# Shaping a minibinder for a DUF4286 protein

A phenylalanine sits on one helix of the target, a DUF4286 family protein from Chloroflexota, with glycines close by along the chain. Neighboring helices and several strands complete the site.

Target sequence: MAIVQRRVFYGKVGAADELVGWANEMYALIKTHNPSISYRVMSDHQSGRTDRVVAEIEVDSLADLDSMLSSLMEDEDLNAKFGEHFGKLGNLIEYAEVEQWTIH

Starting 82-residue minibinder: QSPRERMIERAQERMRQVTKLLLREMLMPPPGSSPFFLKRASHAWARLNDLEERAKRGEGVTTLVAEFQEASRELGALKREQ

Modelled complex:
């Protein structure tokens, strides 16, 4: 069954545009190894919290999600790029959540 | 290579090893993980990146060893909290 991995970033005041850019760059890195992935990045339009950004990736199964994550961790150059990129995240957010949802 | 340069190299290897273990959890945190985990992990990675750049620039060995040791303790604590 299809899985959505959702990342909910609760940004600092004014961080929404930077978080959108950050998330798109994260998925660009992932597409290097997984060019067929489907993803989207959304920002809050007065639905509960200013500067909240949601990033979602859809995969065909939990096993495919696990395989994608394992392949990303096996590439040393990609790991270095992830580390550099992830190092920027903490200055943009107050907190964040990562979720997995089954599509029925 | 001096003994202190070897200490920096070992500290860098240890930080990379711990950071790699944290990468899996950042990409897919276990249920019940703290909502602050990603922010804290991100700051730890930013410290590793900064320390590596300072080492490349030839910053003083004593300062770098102390900072690598502190960062390593912080990463270990973060991992244990998960």
């Amino acid at each position: 069954m299809a899985i959505v991995q959702r990342r909910v970033f609760y940004g600092k005041v004014g961080a929404a545009d930077e978080l959108v850019g950050w998330a798109n760059e994260m998925y660009a890195l992932i597409k290097t190894h997984n060019p067929s992935i489907s993803y989207r990045v959304m920002s809050d339009h007065q639905s509960g919290r200013t500067d909240r950004v949601v990033a979602e990736i859809e995969v065909d199964s939990l096993a495919d999600l696990d395989s994608m994550l394992s392949s990303l961790m096996e590439d040393e150059d990609l790991n270095a790029k992830f580390g550099e990129h992830f190092g920027k995240l903490g200055n943009l957010i107050e907190y964040a959540e990562v979720e997995q949802w089954t599509i029925h | 290579q001096s003994p202190r340069e070897r200490m920096i190299e070992r500290a860098q290897e240890r930080m990379r090893q711990v950071t790699k273990l944290l990468l899996r959890e950042m990409l897919m945190p276990p249920p019940g993980s703290s909502p602050f985990f990603l922010k804290r992990a991100s700051h730890a990675w930013a410290r590793l990146n900064d320390l590596e750049e300072r080492a490349k620039r030839g910053e003083g060995v004593t300062t770098l060893v102390a900072e690598f040791q502190e960062a390593s303790r912080e990463l270990g604590a973060l991992k244990r909290e998960q």

All structures and binding effects described here are computed predictions, not laboratory measurements. Each step mutates the template, the best binder so far. Mutated residues always belong to the binder, and the partners they touch to the target.

## The two binding helices

Step 1 combines R24I, M26G and K39R. R24 forms a salt bridge with target D66, M26 touches R7 and F86, and K39 hydrogen-bonds to the G90 and I93 backbones. What verdict describes the effect on binding?

Prediction: Decline, a steep one. No reliable pose emerges, so the cause stays open.

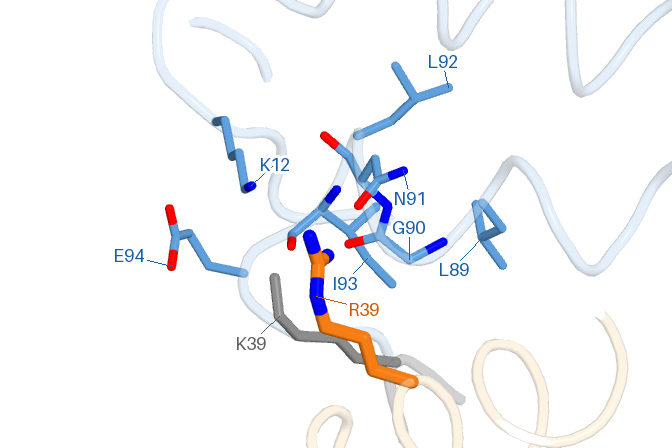
K39R overlaid on the template's pose near target K12, G90 and I93, with the old side chain gray, the new orange and target residues blue. Throughout, dashed lines are the polar contacts of just the one model drawn; the text goes by what most predictions agree on, which may be fewer bonds.

Step 2 makes A46T, where alanine rests against target G87. True or false: this strengthens binding?

Prediction: True, binding improves, and A46T enters the template. Threonine hydrogen-bonds to the G87 backbone, which glycine leaves accessible. That probably helps, although binder R24 loses its salt bridge.

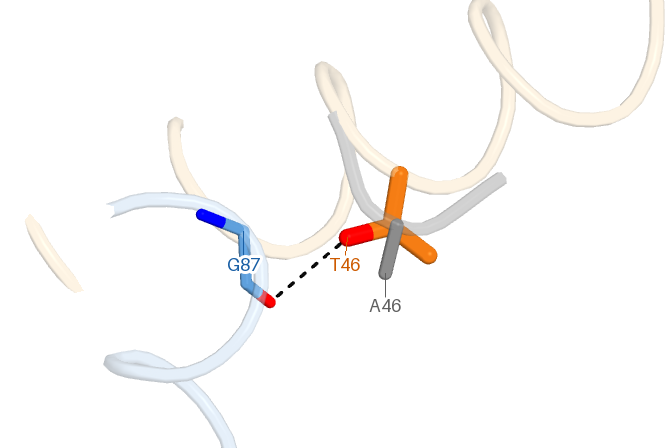
A46T beside target G87.

Step 3 brings M26I, L27F and S42W. M26 touches target F86, L27 lies against L69, L72 and F86, and S42 hydrogen-bonds to the backbone of F86, G87 and G90. Would these mutations disrupt binding?

Prediction: Yes, severely. F27 reaches target I30 and M68 but leaves F86, while W42 keeps only the G87 hydrogen bond. Added bulk may spoil the fit, though no mutation is isolated.

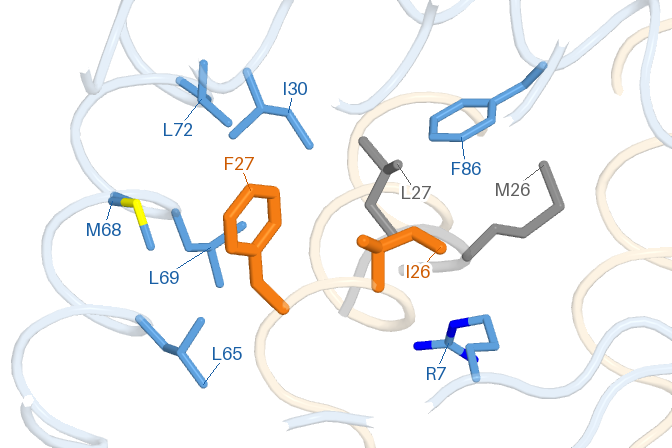
L27F and M26I near target R7, L69 and F86, with the template overlaid on the new pose.

## The connecting loop and second helix

Step 4 is P35R. The proline leans on target Y95 and shares a backbone hydrogen bond with A96. Tighter or looser binding?

Prediction: Neither, really, so the template stays. Arginine keeps both contacts, plausibly because the backbone bond needs no particular side chain.

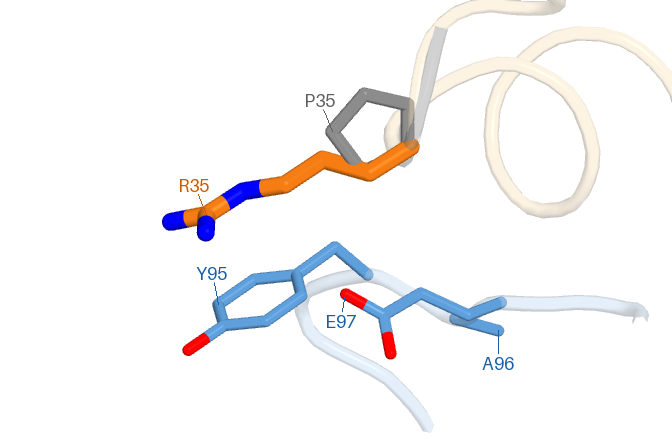
P35R beside target Y95, A96 and E97.

Step 5 joins P35V, K39H and W45D. P35 meets target Y95 and A96, K39 touches G90, I93 and E94, and W45 covers G83 and E84. What happens to binding?

Prediction: Decline, and a large one, with no dependable pose. Aspartate near target E84 might be repelled, but the other mutations could matter as much.

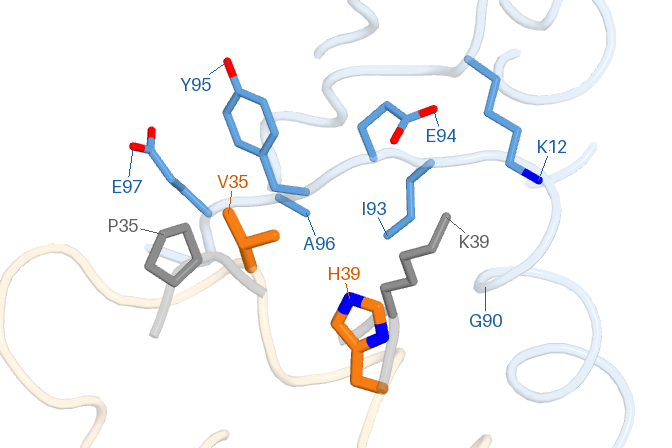
K39H and P35V overlaid on the template's pose near target K12, I93 and Y95.

Step 6 makes L38A, at a leucine nestled against target L89, A96 and V98. True or false: binding gets stronger?

Prediction: False; it weakens. Alanine only grazes L89, I93 and A96, suggesting that this hydrophobic patch needs a larger side chain to fill it.

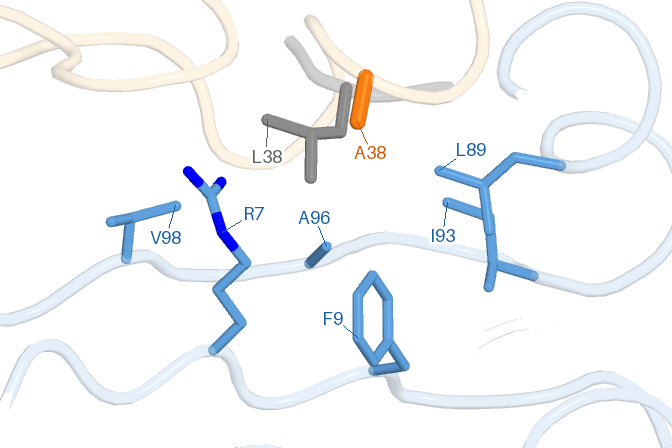
L38A among target L89, I93, A96 and V98.

Step 7 tries W45V, replacing the ring over target G83 and E84. Would that disrupt binding?

Prediction: No, binding looks undisturbed, and the template keeps W45. Valine still touches G83, and binder S42 and N49 gain hydrogen bonds to the target backbone, perhaps offsetting the lost packing.

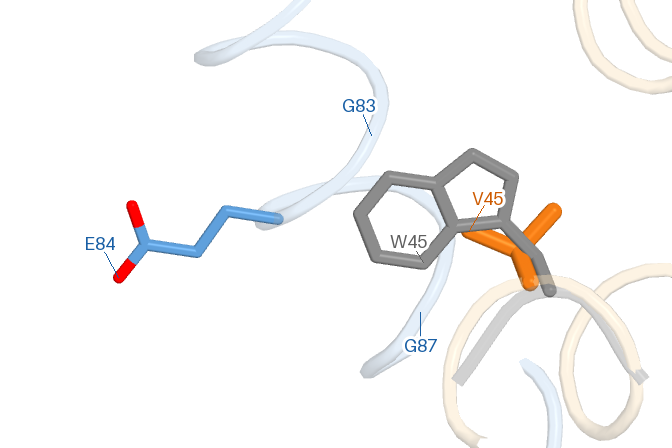
W45V beside target G83, E84 and G87.

Step 8 introduces M28N, where methionine contacts target L65 and Q100. Is binding tighter or looser?

Prediction: Looser. Asparagine hydrogen-bonds to target Q5 and Q100 and touches L69, but leaves L65. Polar groups must shed water to pair up, so the new bonds may not repay the lost hydrophobic contact.

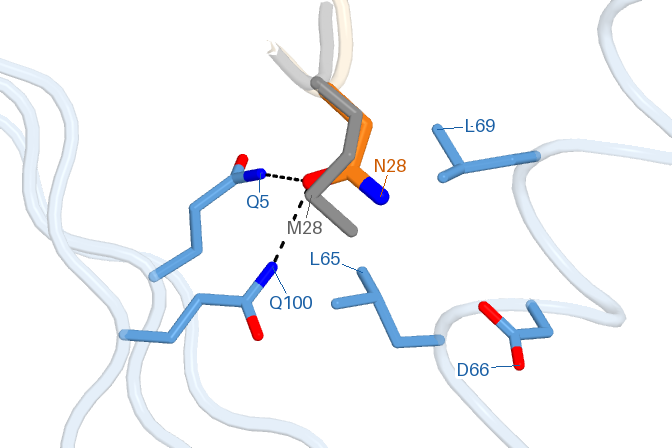
M28N among target Q5, L65, L69 and Q100.

Step 9 makes F36W, at a ring resting on target Y95. Which word sums up the change in binding?

Prediction: None, so F36 stays. Tryptophan also rests on Y95, and its larger ring apparently finds nothing more to grip.

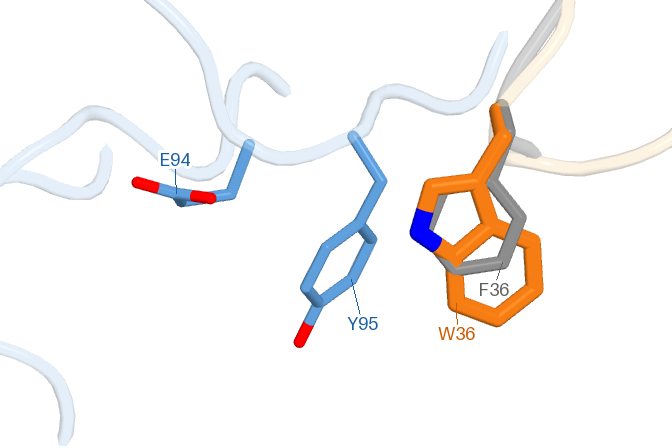
F36W beside target E94 and Y95.

## Across the target's helices and strands

Step 10 groups M26D, L27Q and P35W. M26 and L27 both touch target F86, L27 also meets L69 and L72, and P35 lies on Y95. True or false: these strengthen binding?

Prediction: False; binding gets much weaker, and the binder cannot be placed reliably. Polar side chains facing a hydrophobic surface are a plausible cause, though P35W may contribute.

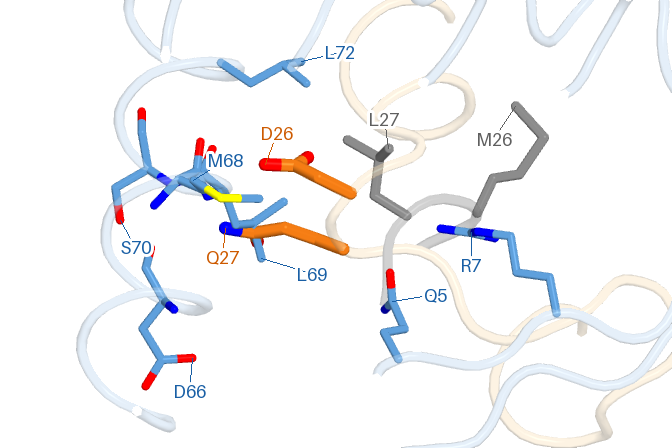
L27Q and M26D overlaid on the template's pose near target R7, L69 and L72.

Step 11 applies L23N, R24Y and K39S. L23 touches target N79, F82, G83 and F86, R24 lies along L69 and M73, and K39 bonds to the G90 and I93 backbones. Would binding be disrupted?

Prediction: Yes, badly. N23 hydrogen-bonds to target N79 and Y24 to D66, while S39 merely touches I93. Burying an amide against phenylalanines and shortening residue 39 could both be costly.

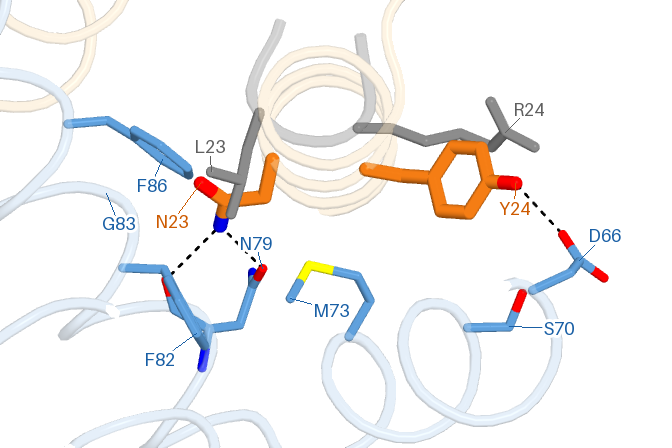
L23N and R24Y near target D66, N79, F82 and F86.

Step 12 combines M28N, P35R and H43R. M28 contacts target L65 and Q100, P35 meets Y95 and A96, and H43 touches G90 and N91. Tighter or looser?

Prediction: Looser. R35 gains a salt bridge with target E97, but R43 sits near the positive K12 and N28 again leaves L65. M28N alone is unfavorable, so it may account for much of this.

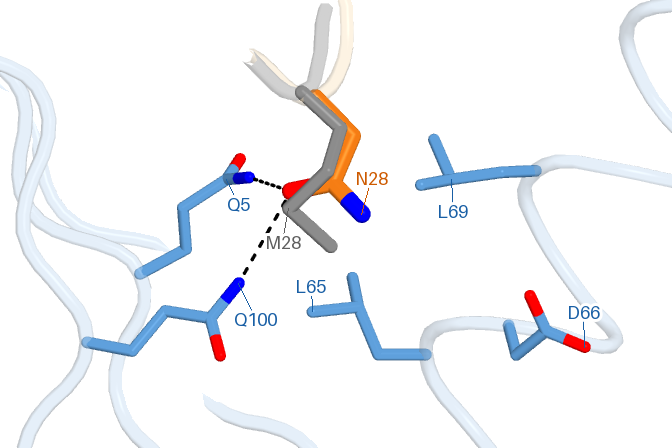
M28N near target Q5, L65, L69 and Q100.

Step 13 makes Q1H, K39I and G76A. Q1 and G76 have no lasting target contact; K39 touches G90, I93 and E94, close to target K12. What is the binding consequence?

Prediction: Improvement, and all three join the template. I39 keeps the packing, shedding lysine's hydrogen bonds and its like charge near K12. Binder R16 gains a salt bridge with target E76 and contact with N79. Reduced repulsion is a likely reason, but A76 might also steady the binder's third helix.

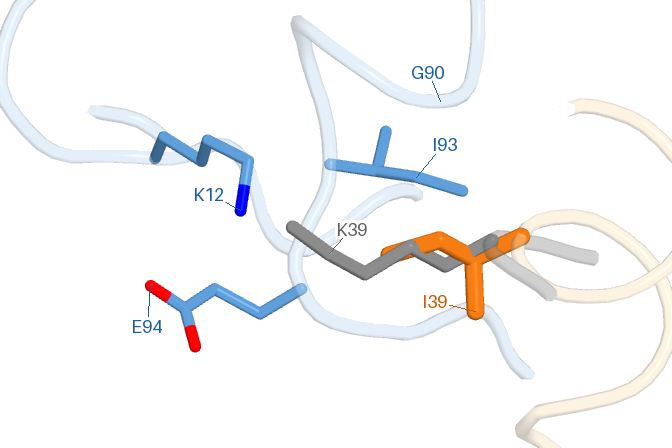
K39I among target K12, G90, I93 and E94.

Step 14 tries K20R, E25Q and I39K. K20 touches target M73, the E25 backbone bonds to R7, and I39 lies against G90, I93 and E94. True or false: binding strengthens?

Prediction: False; it weakens greatly. R20 still touches M73, but Q25 disengages, K39 again approaches target K12, and binder R16 loses E76 and N79. This fits the repulsion idea without proving it.

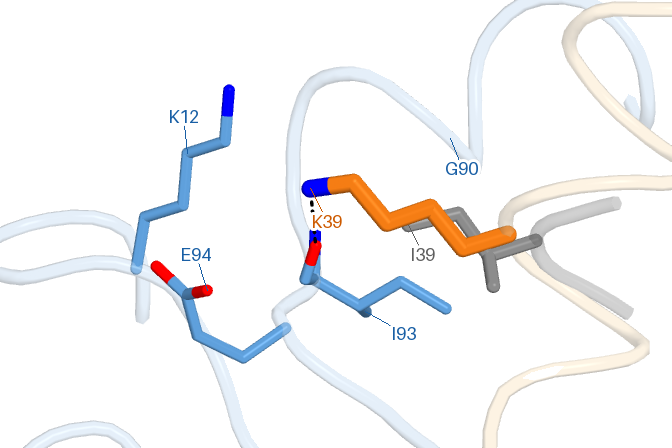
I39K among target K12, G90, I93 and E94.

## The first helix, the loop and their neighbors

Step 15 brings M28N, P29Y and W45L. M28 contacts target L65, D66 and L69, P29 touches V98, and W45 spans G83, E84 and G87. Would these disrupt binding?

Prediction: Yes, heavily. N28 makes only a backbone bond to target Q5, Y29 stays on V98, and L45 shifts to F86. Lost methionine packing probably contributes.

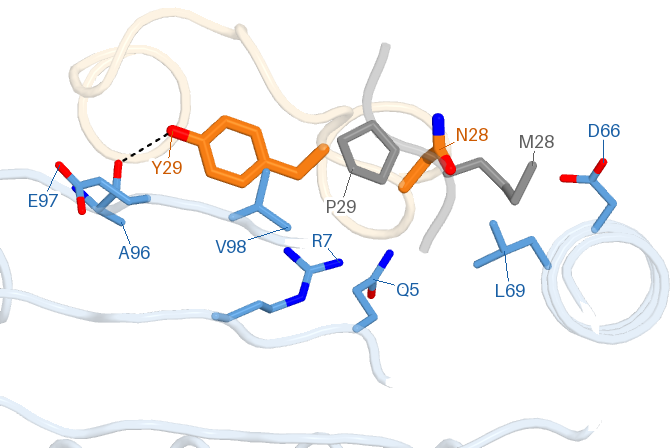
M28N and P29Y near target Q5, L69 and V98.

Step 16 groups R24I, E25D and L27Y. R24 touches target L69 and M73, E25 bonds through its backbone to R7, and L27 meets M68 and L69. Does binding tighten or loosen?

Prediction: It loosens sharply. I24 keeps only M73, D25 loses steady contact, Y27 reaches target I30, and binder R16 lets go of E76 and N79. As in step 3, a ring at 27 may unsettle the fit, though it never arrives alone.

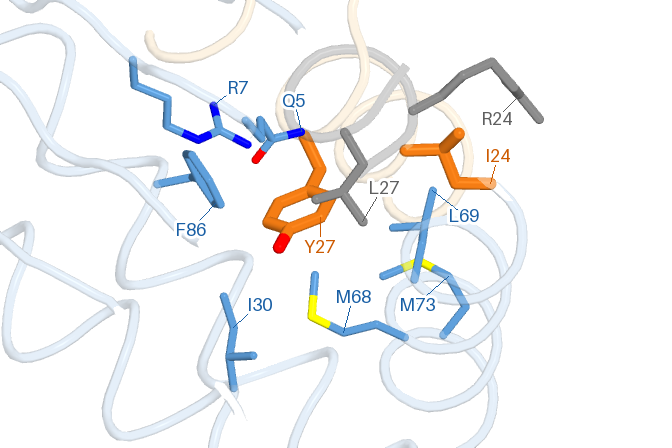
L27Y and R24I near target I30, L69 and M73, with the template overlaid on the new pose.

Step 17 applies P35R to the current template, where proline still meets target Y95 and A96. A verdict on the effect on binding?

Prediction: Decline, by a wide margin. Arginine keeps both contacts, so they do not explain the drop. Compare step 4: a mutation tolerated in one template need not be tolerated in another.

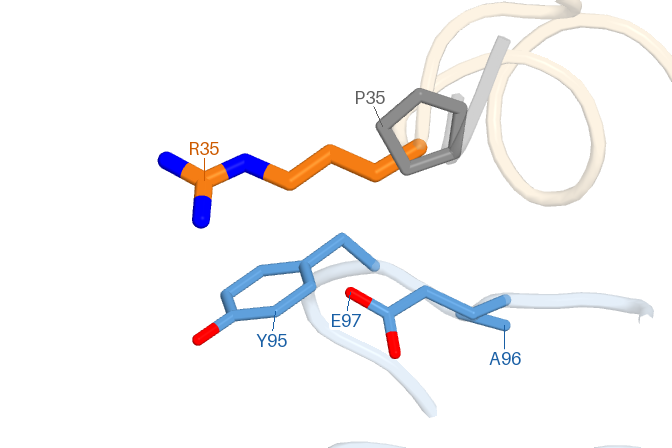
P35R against target Y95, A96 and E97.

Step 18 combines R16M, L27H and P35V. R16 pairs with target E76, L27 touches M68 and L69, and P35 leans on Y95. True or false: this set strengthens binding?

Prediction: False; binding is far weaker, with no trustworthy pose. Removing the charge at 16, adding polarity at 27 or freeing the loop could each be responsible.

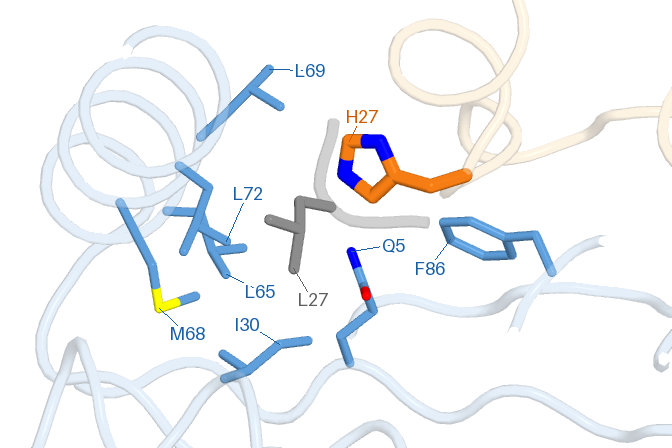
L27H overlaid on the template's pose near target M68, L69 and F86.

Step 19 makes H43F, where histidine rests on target G90. Would it disrupt binding?

Prediction: No, binding looks essentially unchanged, and H43 stays. Phenylalanine also rests on G90, suggesting that either flat ring serves.

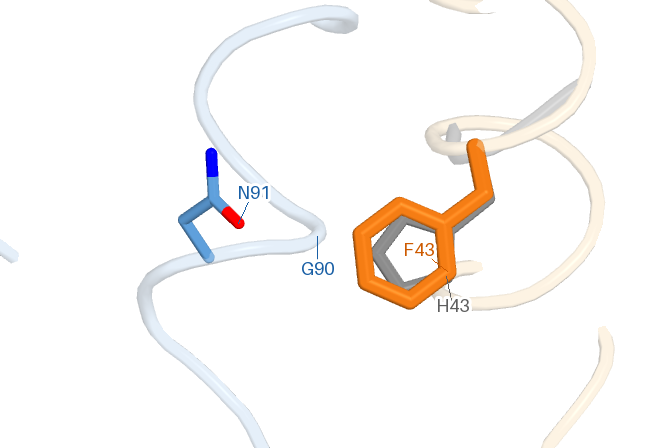
H43F beside target G90 and N91.

## The whole interface

The best design carries Q1H, K39I, A46T and G76A. It is predicted to bind far better than the start, with a confidently modelled interface.

Final sequence: HSPRERMIERAQERMRQVTKLLLREMLMPPPGSSPFFLIRASHAWTRLNDLEERAKRGEGVTTLVAEFQEASRELAALKREQ

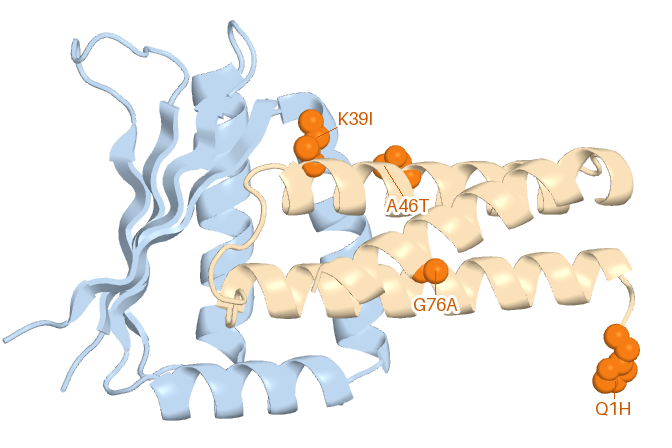
The final complex, with the target pale blue, the binder pale orange and side chains that differ from the start as orange spheres.

What does this target want? The predictions favor a hydrophobic center, with binder L23, M26, L27 and M28 covering the surface around target L69 and F86, and binder L38 against target L89. Along the target's glycine-rich helix, they favor small hydroxyl-bearing residues, binder S42 and T46. They also lean toward an uncharged isoleucine at binder 39 and an arginine at 16 facing target E76. Among these positions, only 28, 38 and 46 are tested singly.

Binder positions 36 and 43 accept another aromatic ring, and 45 accepts valine, without predicted gain. Proline is the safer choice at 35, where the backbone pairs with target A96. The predictions discourage polar groups in the hydrophobic center, shrinking L38 and, less certainly, rings at binder 27 or 42 and positive charge beside target K12.